Designing a small helical binder for YbaB

The surface covered by the binder is a largely hydrophobic stretch of helices, edged with charged residues, on the DNA-binding protein YbaB from Actinoallomurus bryophytorum. The binder is a 92-residue miniprotein. All structures here are computed, as is every verdict on whether binding rises, falls or holds; nothing is measured.

Target sequence: MERSVEQAAGMMRPLQEAMDRFAEITGEGEGADGLIHAAVEASGRVKAVTFNPRIKRLDEKALAGEIVAAVQAAQKDAANKRQEMLTEAIGDSIPFAKNFGVDKALEQIQQIEESFSRSMKQHVEELERIQRTFE

Starting binder: SNDEREIRRLTRELIRLLEKLARMIRGGASPIAVKKQQLAALKVIKKILRISKRSGKPLPKQLQHALAFAIEAIASGNPDMIEMAAKLLKQT

The predicted pose of the binder on its target:
Amino acid sequence: MERSVEQAAGMMRPLQEAMDRFAEITGEGEGADGLIHAAVEASGRVKAVTFNPRIKRLDEKALAGEIVAAVQAAQKDAANKRQEMLTEAIGDSIPFAKNFGVDKALEQIQQIEESFSRSMKQHVEELERIQRTFE
Amino acid sequence: SNDEREIRRLTRELIRLLEKLARMIRGGASPIAVKKQQLAALKVIKKILRISKRSGKPLPKQLQHALAFAIEAIASGNPDMIEMAAKLLKQT
């Protein structure tokens, strides 16, 4: 499917704006029933971990496990927020993102590959026909 | 896991192929050379999809979106869309 320069620019502008705003995303998660809070950047890089003073009642093994849980929850939250921003930026104009399927994508790729192969064969045949006219 | 490591390797390879494809199109490479590079990029996408299919584990949603967009971008032959696809893949 061919796209005009104007059509491509209109499709890409919301994506660029969304990606520029990824720096505004903070993923947040909790562990130890809210005694541990984690914040991460859109990338998943840990930004902060904070504790309620009552955290001192956990042993080190439990504390380590609850910190991991809080960070993983924050990372999932950031991923969900990125997903929401991309969906909003793309809107309804890219429904394949909402209905992604591995088998459907493989079929689409095969159809594109067959079209490219036919186009290349036709181009080679045209070049060979032109070559013969100069003999 | 080995599958996750291979998907990350293939994603990096795909990014490289897309950036090269955009440069080739902007540089006026022949239609045949462009189509061969488009096919190479699609082949890498197929490898990623096949890992997900045989493992039964769905790809992360951000990767699904980036791949869906990359398929459209590759088919379009538009270098701006192809560069955007590479940027989206870098976010995964």

Each variant is made from and compared with the parent, the best design so far. Replaced residues always belong to the binder, and the residues they contact belong to the target.

Variant 1. The replacements are K35L, Q62A, H65S and F69Y. In the parent, K35 lies against target F116, S119 and M120, Q62 grazes Q83 and L86, H65 hydrogen-bonds to the A97 backbone, and F69 touches M11, L15 and I94. The variant ranks about level and is set aside. L35 keeps the same partners, A62 meets Q83, S65 meets I90, and Y69 retains L15 and I94. Gains and losses may cancel.

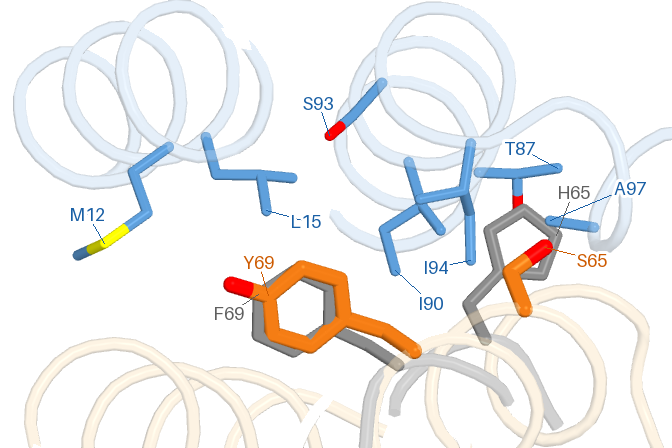
F69Y and H65S near target L15, I90, I94 and A97, with old side chains gray, new ones orange and target residues blue. The close-ups each come from a single predicted structure, whose polar contacts are dashed; the text goes by what most predictions agree on, which may be fewer bonds.

Variant 2. I32N, K36M, A75I and N78V are made together. I32 rests on target H123 and A75 on I112, while K36 and N78 only brush M120 and A8, respectively. The modelled interaction gets weaker. The binder shifts: I75 still meets I112, but the other new side chains hardly reach the target, and binder H65 loses its backbone hydrogen bond. No single replacement can be blamed.

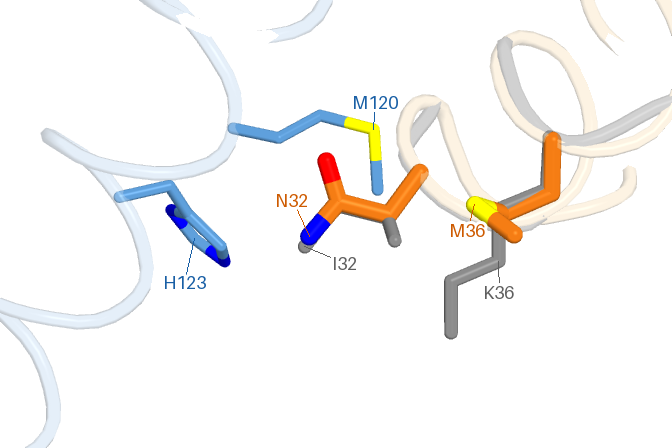
I32N and K36M beside target M120 and H123, with the old binder laid onto the new pose.

Variant 3. I45Q and L88D replace hydrophobic residues that touch target I109 and L86, respectively. This is a poorer predicted binder. The pose moves, Q45 scarcely reaches I109, and D88 forms a salt bridge with R82. The ion pair probably fails to repay the lost nonpolar contact.

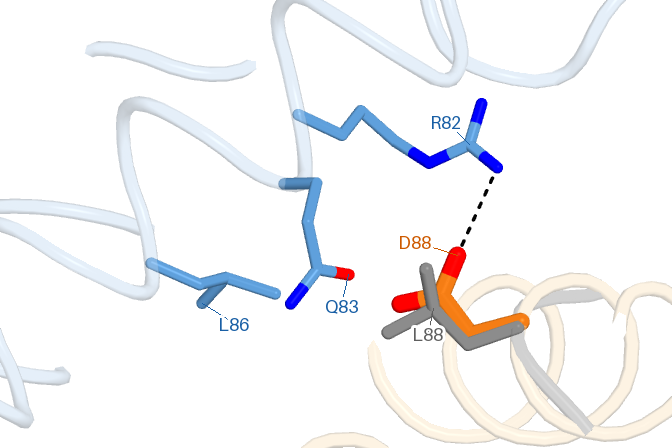
L88D with target R82, Q83 and L86, the old binder overlaid on the new pose.

Variant 4. Next come L39K, where leucine contacts target E113 and F116, and Q62F, where glutamine skims Q83 and L86. The modelled interface improves, and this becomes the parent. K39 stays against F116 and hydrogen-bonds to S117. F62 settles among F22, R82, Q83 and L86, with a backbone hydrogen bond to Q83. The ring plausibly fills underused space, while lysine offers both a nonpolar stem and a polar tip, but their contributions cannot be separated.

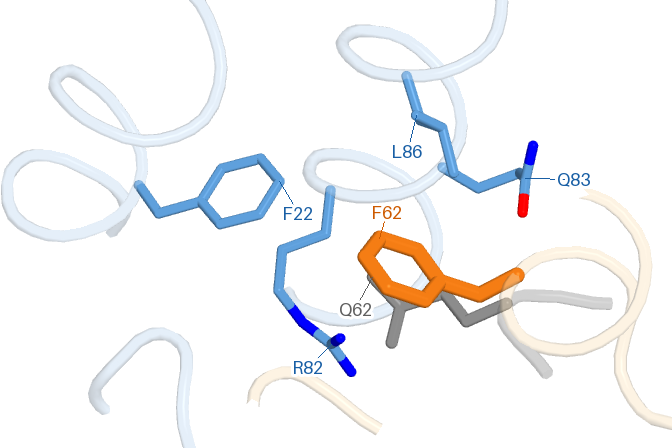
Q62F among target F22, R82, Q83 and L86.

Variant 5. K35L is paired with E72F. K35 touches target F116 and M120; E72 touches S4, A8 and F96 and hydrogen-bonds to Q108. Predicted binding is essentially unchanged, so the parent stays. L35 adds S119, and F72 spreads over S4, V5, I94, F96 and Q108 without the hydrogen bond. Extra nonpolar contact may merely offset the lost polar one.

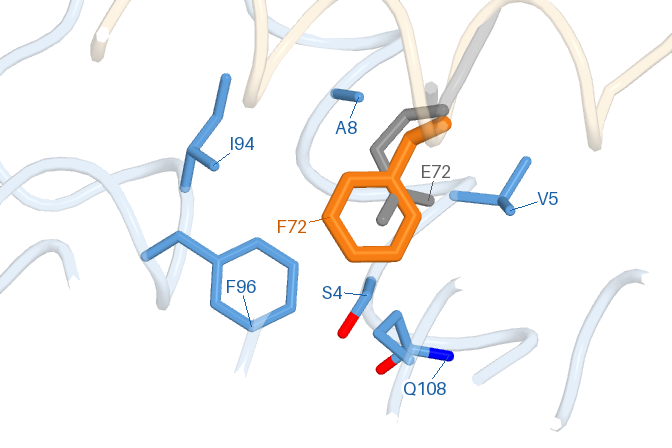
E72F with target S4, V5, A8, I94, F96 and Q108.

Variant 6. H65S is made alone. In this parent, H65 hydrogen-bonds to target Q83 and lies against L86, T87, I90 and A97. The replacement is predicted to boost binding and is carried forward. S65 keeps the Q83 bond and the L86 contact, giving up the rest. The contacts do not explain the gain, though a smaller side chain might ease crowding. Variant 1 included this replacement without a net benefit, so context may matter.

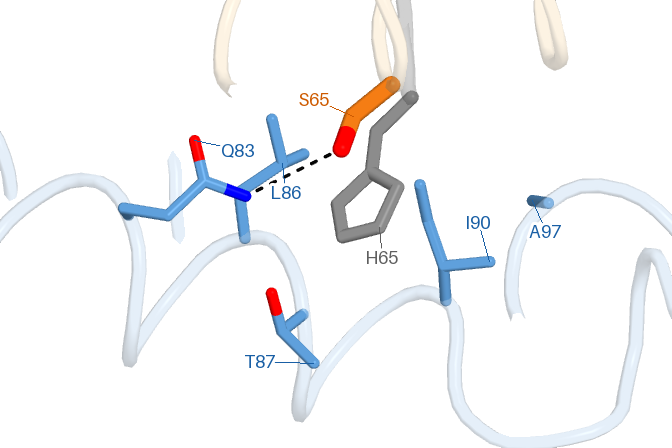
H65S near target Q83, L86, T87, I90 and A97.

Variant 7. This combines L42M, A68P, A75S and L88S. L42 contacts target I109, I112 and F116; A68 faces F96, A97 and F100; A75 meets I112; and L88 touches M19 and L86. The variant ranks far lower. M42 loses F116 and S88 nearly leaves its partners, whereas P68 and S75 keep theirs. Proline lacks the backbone NH that a helix needs, so strain in binder helix 3 may compound the thinner hydrophobic contact.

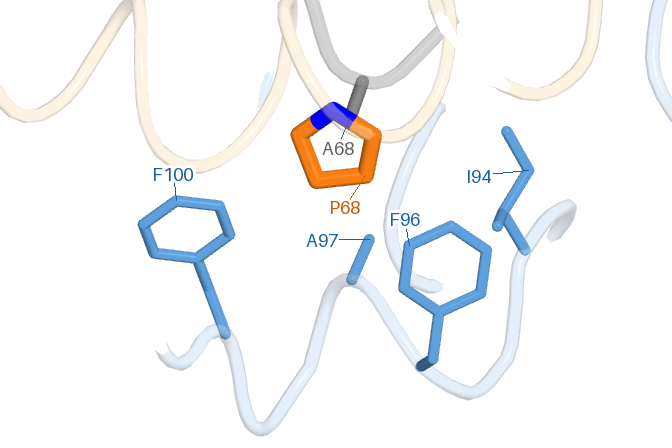
A68P facing target I94, F96, A97 and F100.

Variant 8. The replacements are F69Y, A75D, L88I and Q91M. F69 sits against target M11, L15 and I94, A75 against I112, and L88 against M19 and L86. Q91 touches F22 and has a backbone hydrogen bond to R82. The result is a better predicted binder and the new parent. Y69 adds I90 and a hydrogen bond to the M11 backbone, D75 forms a salt bridge with R3, and I88 moves to L15 and I90. M91 contacts F22 and L86, with a backbone hydrogen bond to Q83. Better hydrophobic fit and new polar links may both help, but the credit belongs to the set.

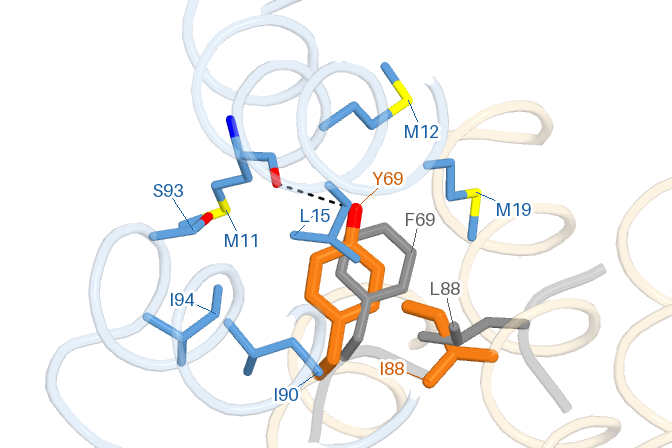
F69Y and L88I with target M11, M12, L15, M19, I90 and I94.

Variant 9. K35N shortens a side chain lying along target F116 and M120. The ranking holds steady, and the parent is retained. N35 keeps M120 and hydrogen-bonds to the F116 backbone. Together with the leucine variants, this suggests a tolerant position.

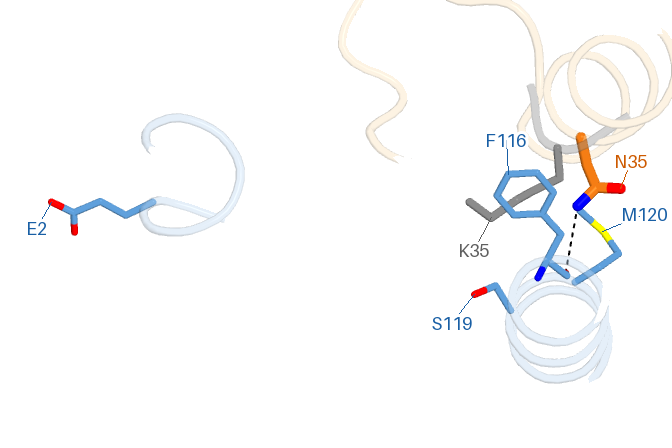
K35N beside target F116, S119 and M120.

Variant 10. E72K reverses the charge of a residue that touches target I94 and holds R3 through a salt bridge and a backbone hydrogen bond. The modelled interaction is about as strong as before, and the replacement is not kept. K72 retains only I94. The links to R3 seem dispensable, perhaps because the target's N-terminus is flexible.

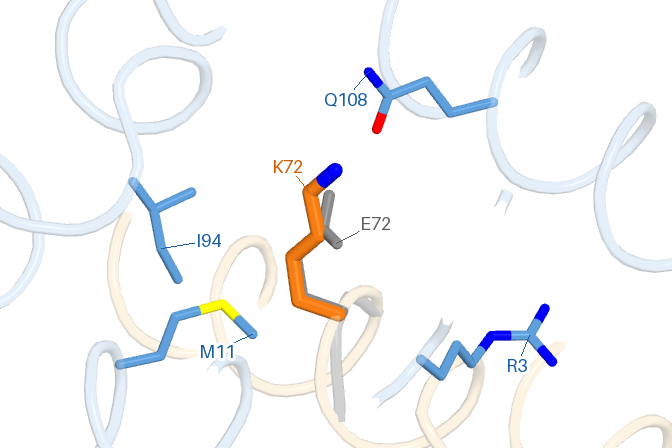
E72K near target R3, M11, I94 and Q108.

Variant 11. I32P alters the residue resting on target H123. The variant ranks alongside the parent, which stays. P32 preserves the contact, and its place near the start of binder helix 2 is probably why proline is tolerated.

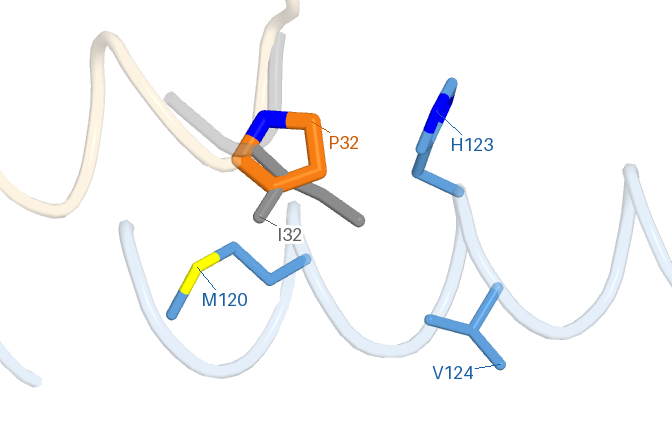
I32P next to target M120, H123 and V124.

Variant 12. I25L changes a residue in binder helix 1 with no consistent target contact. Predicted binding neither rises nor falls appreciably, and the parent stands. L25 also stays clear of the target, as fits a conservative swap outside the interface.

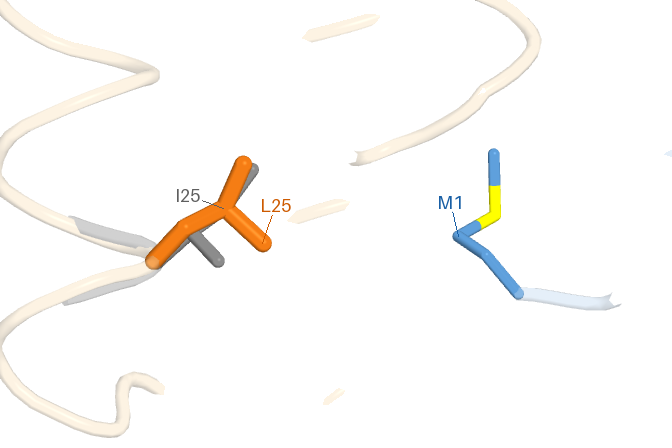
I25L, with target M1 drawn.

Variant 13. I32Q puts a polar side chain where isoleucine meets target H123. The modelled interface is comparable, so I32 remains. Q32 leans on M120 instead, suggesting that this edge does not require a hydrophobic residue.

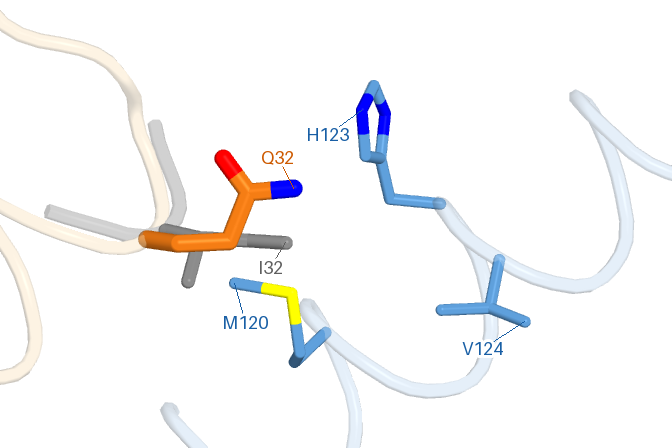
I32Q near target M120, H123 and V124.

Variant 14. L42V accompanies Y69M. L42 spans target I109, I112 and F116, while Y69 contacts M11, L15, I90 and I94 and hydrogen-bonds to the M11 backbone. The pair is predicted to diminish binding. V42 touches I109 and E113 but loses I112 and F116; M69 keeps only L15 and I94. Both remain hydrophobic, so reach and shape probably matter, although either could account for the drop.

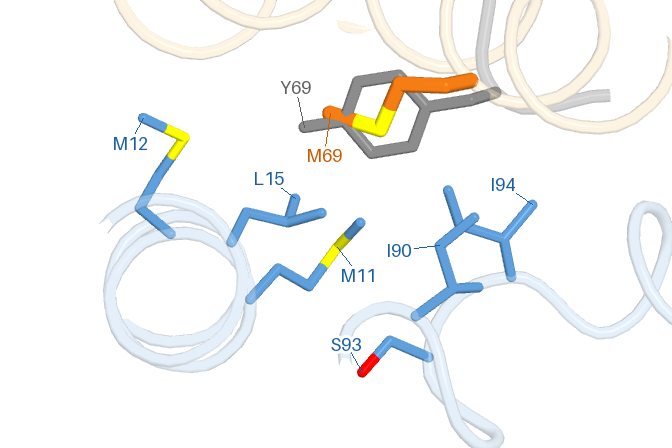
Y69M among target M11, M12, L15, I90 and I94.

Variant 15. D75N removes the charge from a residue that touches target I112 and forms a salt bridge with R3. The variant ranks much the same and is not adopted. N75 keeps I112, while the salt bridges to R3 from both binder positions 72 and 75 disappear. This argues against the D75 charge being the source of the gain in variant 8.

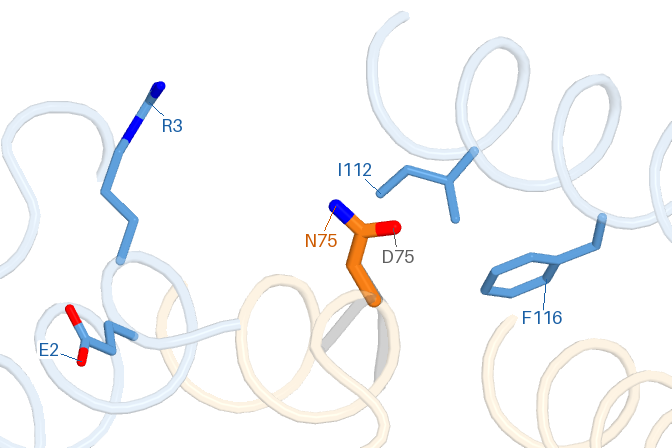
D75N with target E2, R3, I112 and F116.

Variant 16. D75P is combined with M84D. D75 engages target R3 and I112, and M84 lies against L15 and M19. The modelled interface deteriorates sharply. P75 touches I112 and F116 but loses R3, and D84 retains only M19. Since variant 15 tolerates losing the salt bridge, likelier causes are proline distorting helix 3, a carboxylate facing a hydrophobic patch, or both.

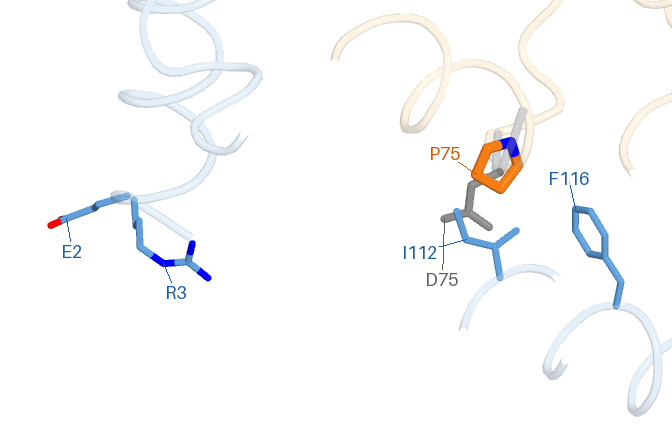
D75P with target E2, R3, I112 and F116.

The best design overall is variant 8, which carries L39K, Q62F, H65S, F69Y, A75D, L88I and Q91M. It ranks far higher than the start, and its interface is predicted with confidence.

Final binder: SNDEREIRRLTRELIRLLEKLARMIRGGASPIAVKKQQKAALKVIKKILRISKRSGKPLPKFLQSALAYAIEAIDSGNPDMIEMAAKILKMT

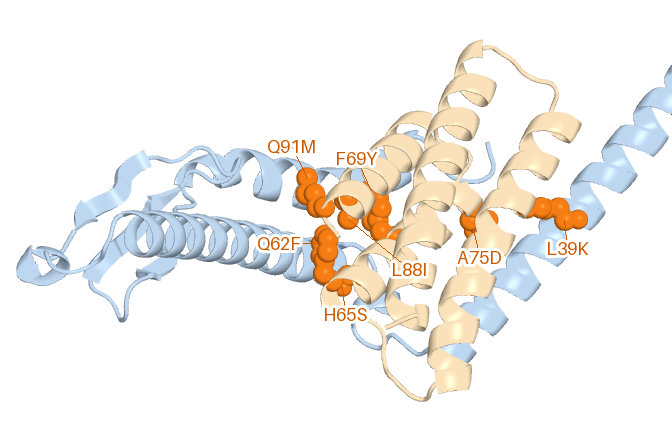
The final complex, with the target pale blue, the binder pale orange and side chains that differ from the start as orange spheres.

Against this target, the predictions favor hydrophobic coverage of two regions. Binder L42, I45, L49, A68 and I71 cover the stretch from target F96 to F116, with leucine's reach apparently useful at 42. Binder F62, Y69, M81, M84, I88 and M91 cover target M11, L15, M19, F22, L86, I90 and I94. Here the higher-ranking designs have aromatic rings at 62 and 69, a small serine at 65, and sizeable nonpolar side chains at 84, 88 and 91.

Around these regions, binder K39 hydrogen-bonds to target S117, and K46 and K53 pair with E113 and D103, though none is tested alone. Binder positions 32, 35 and 72 accept varied chemistry, and salt bridges to target R3 appear optional. The predictions disfavor designs with polar residues at 45, 84 or 88, reduced contact at 42 and 69, or proline at 68 or 75 in helix 3, with the caution that each of these appears only alongside other replacements.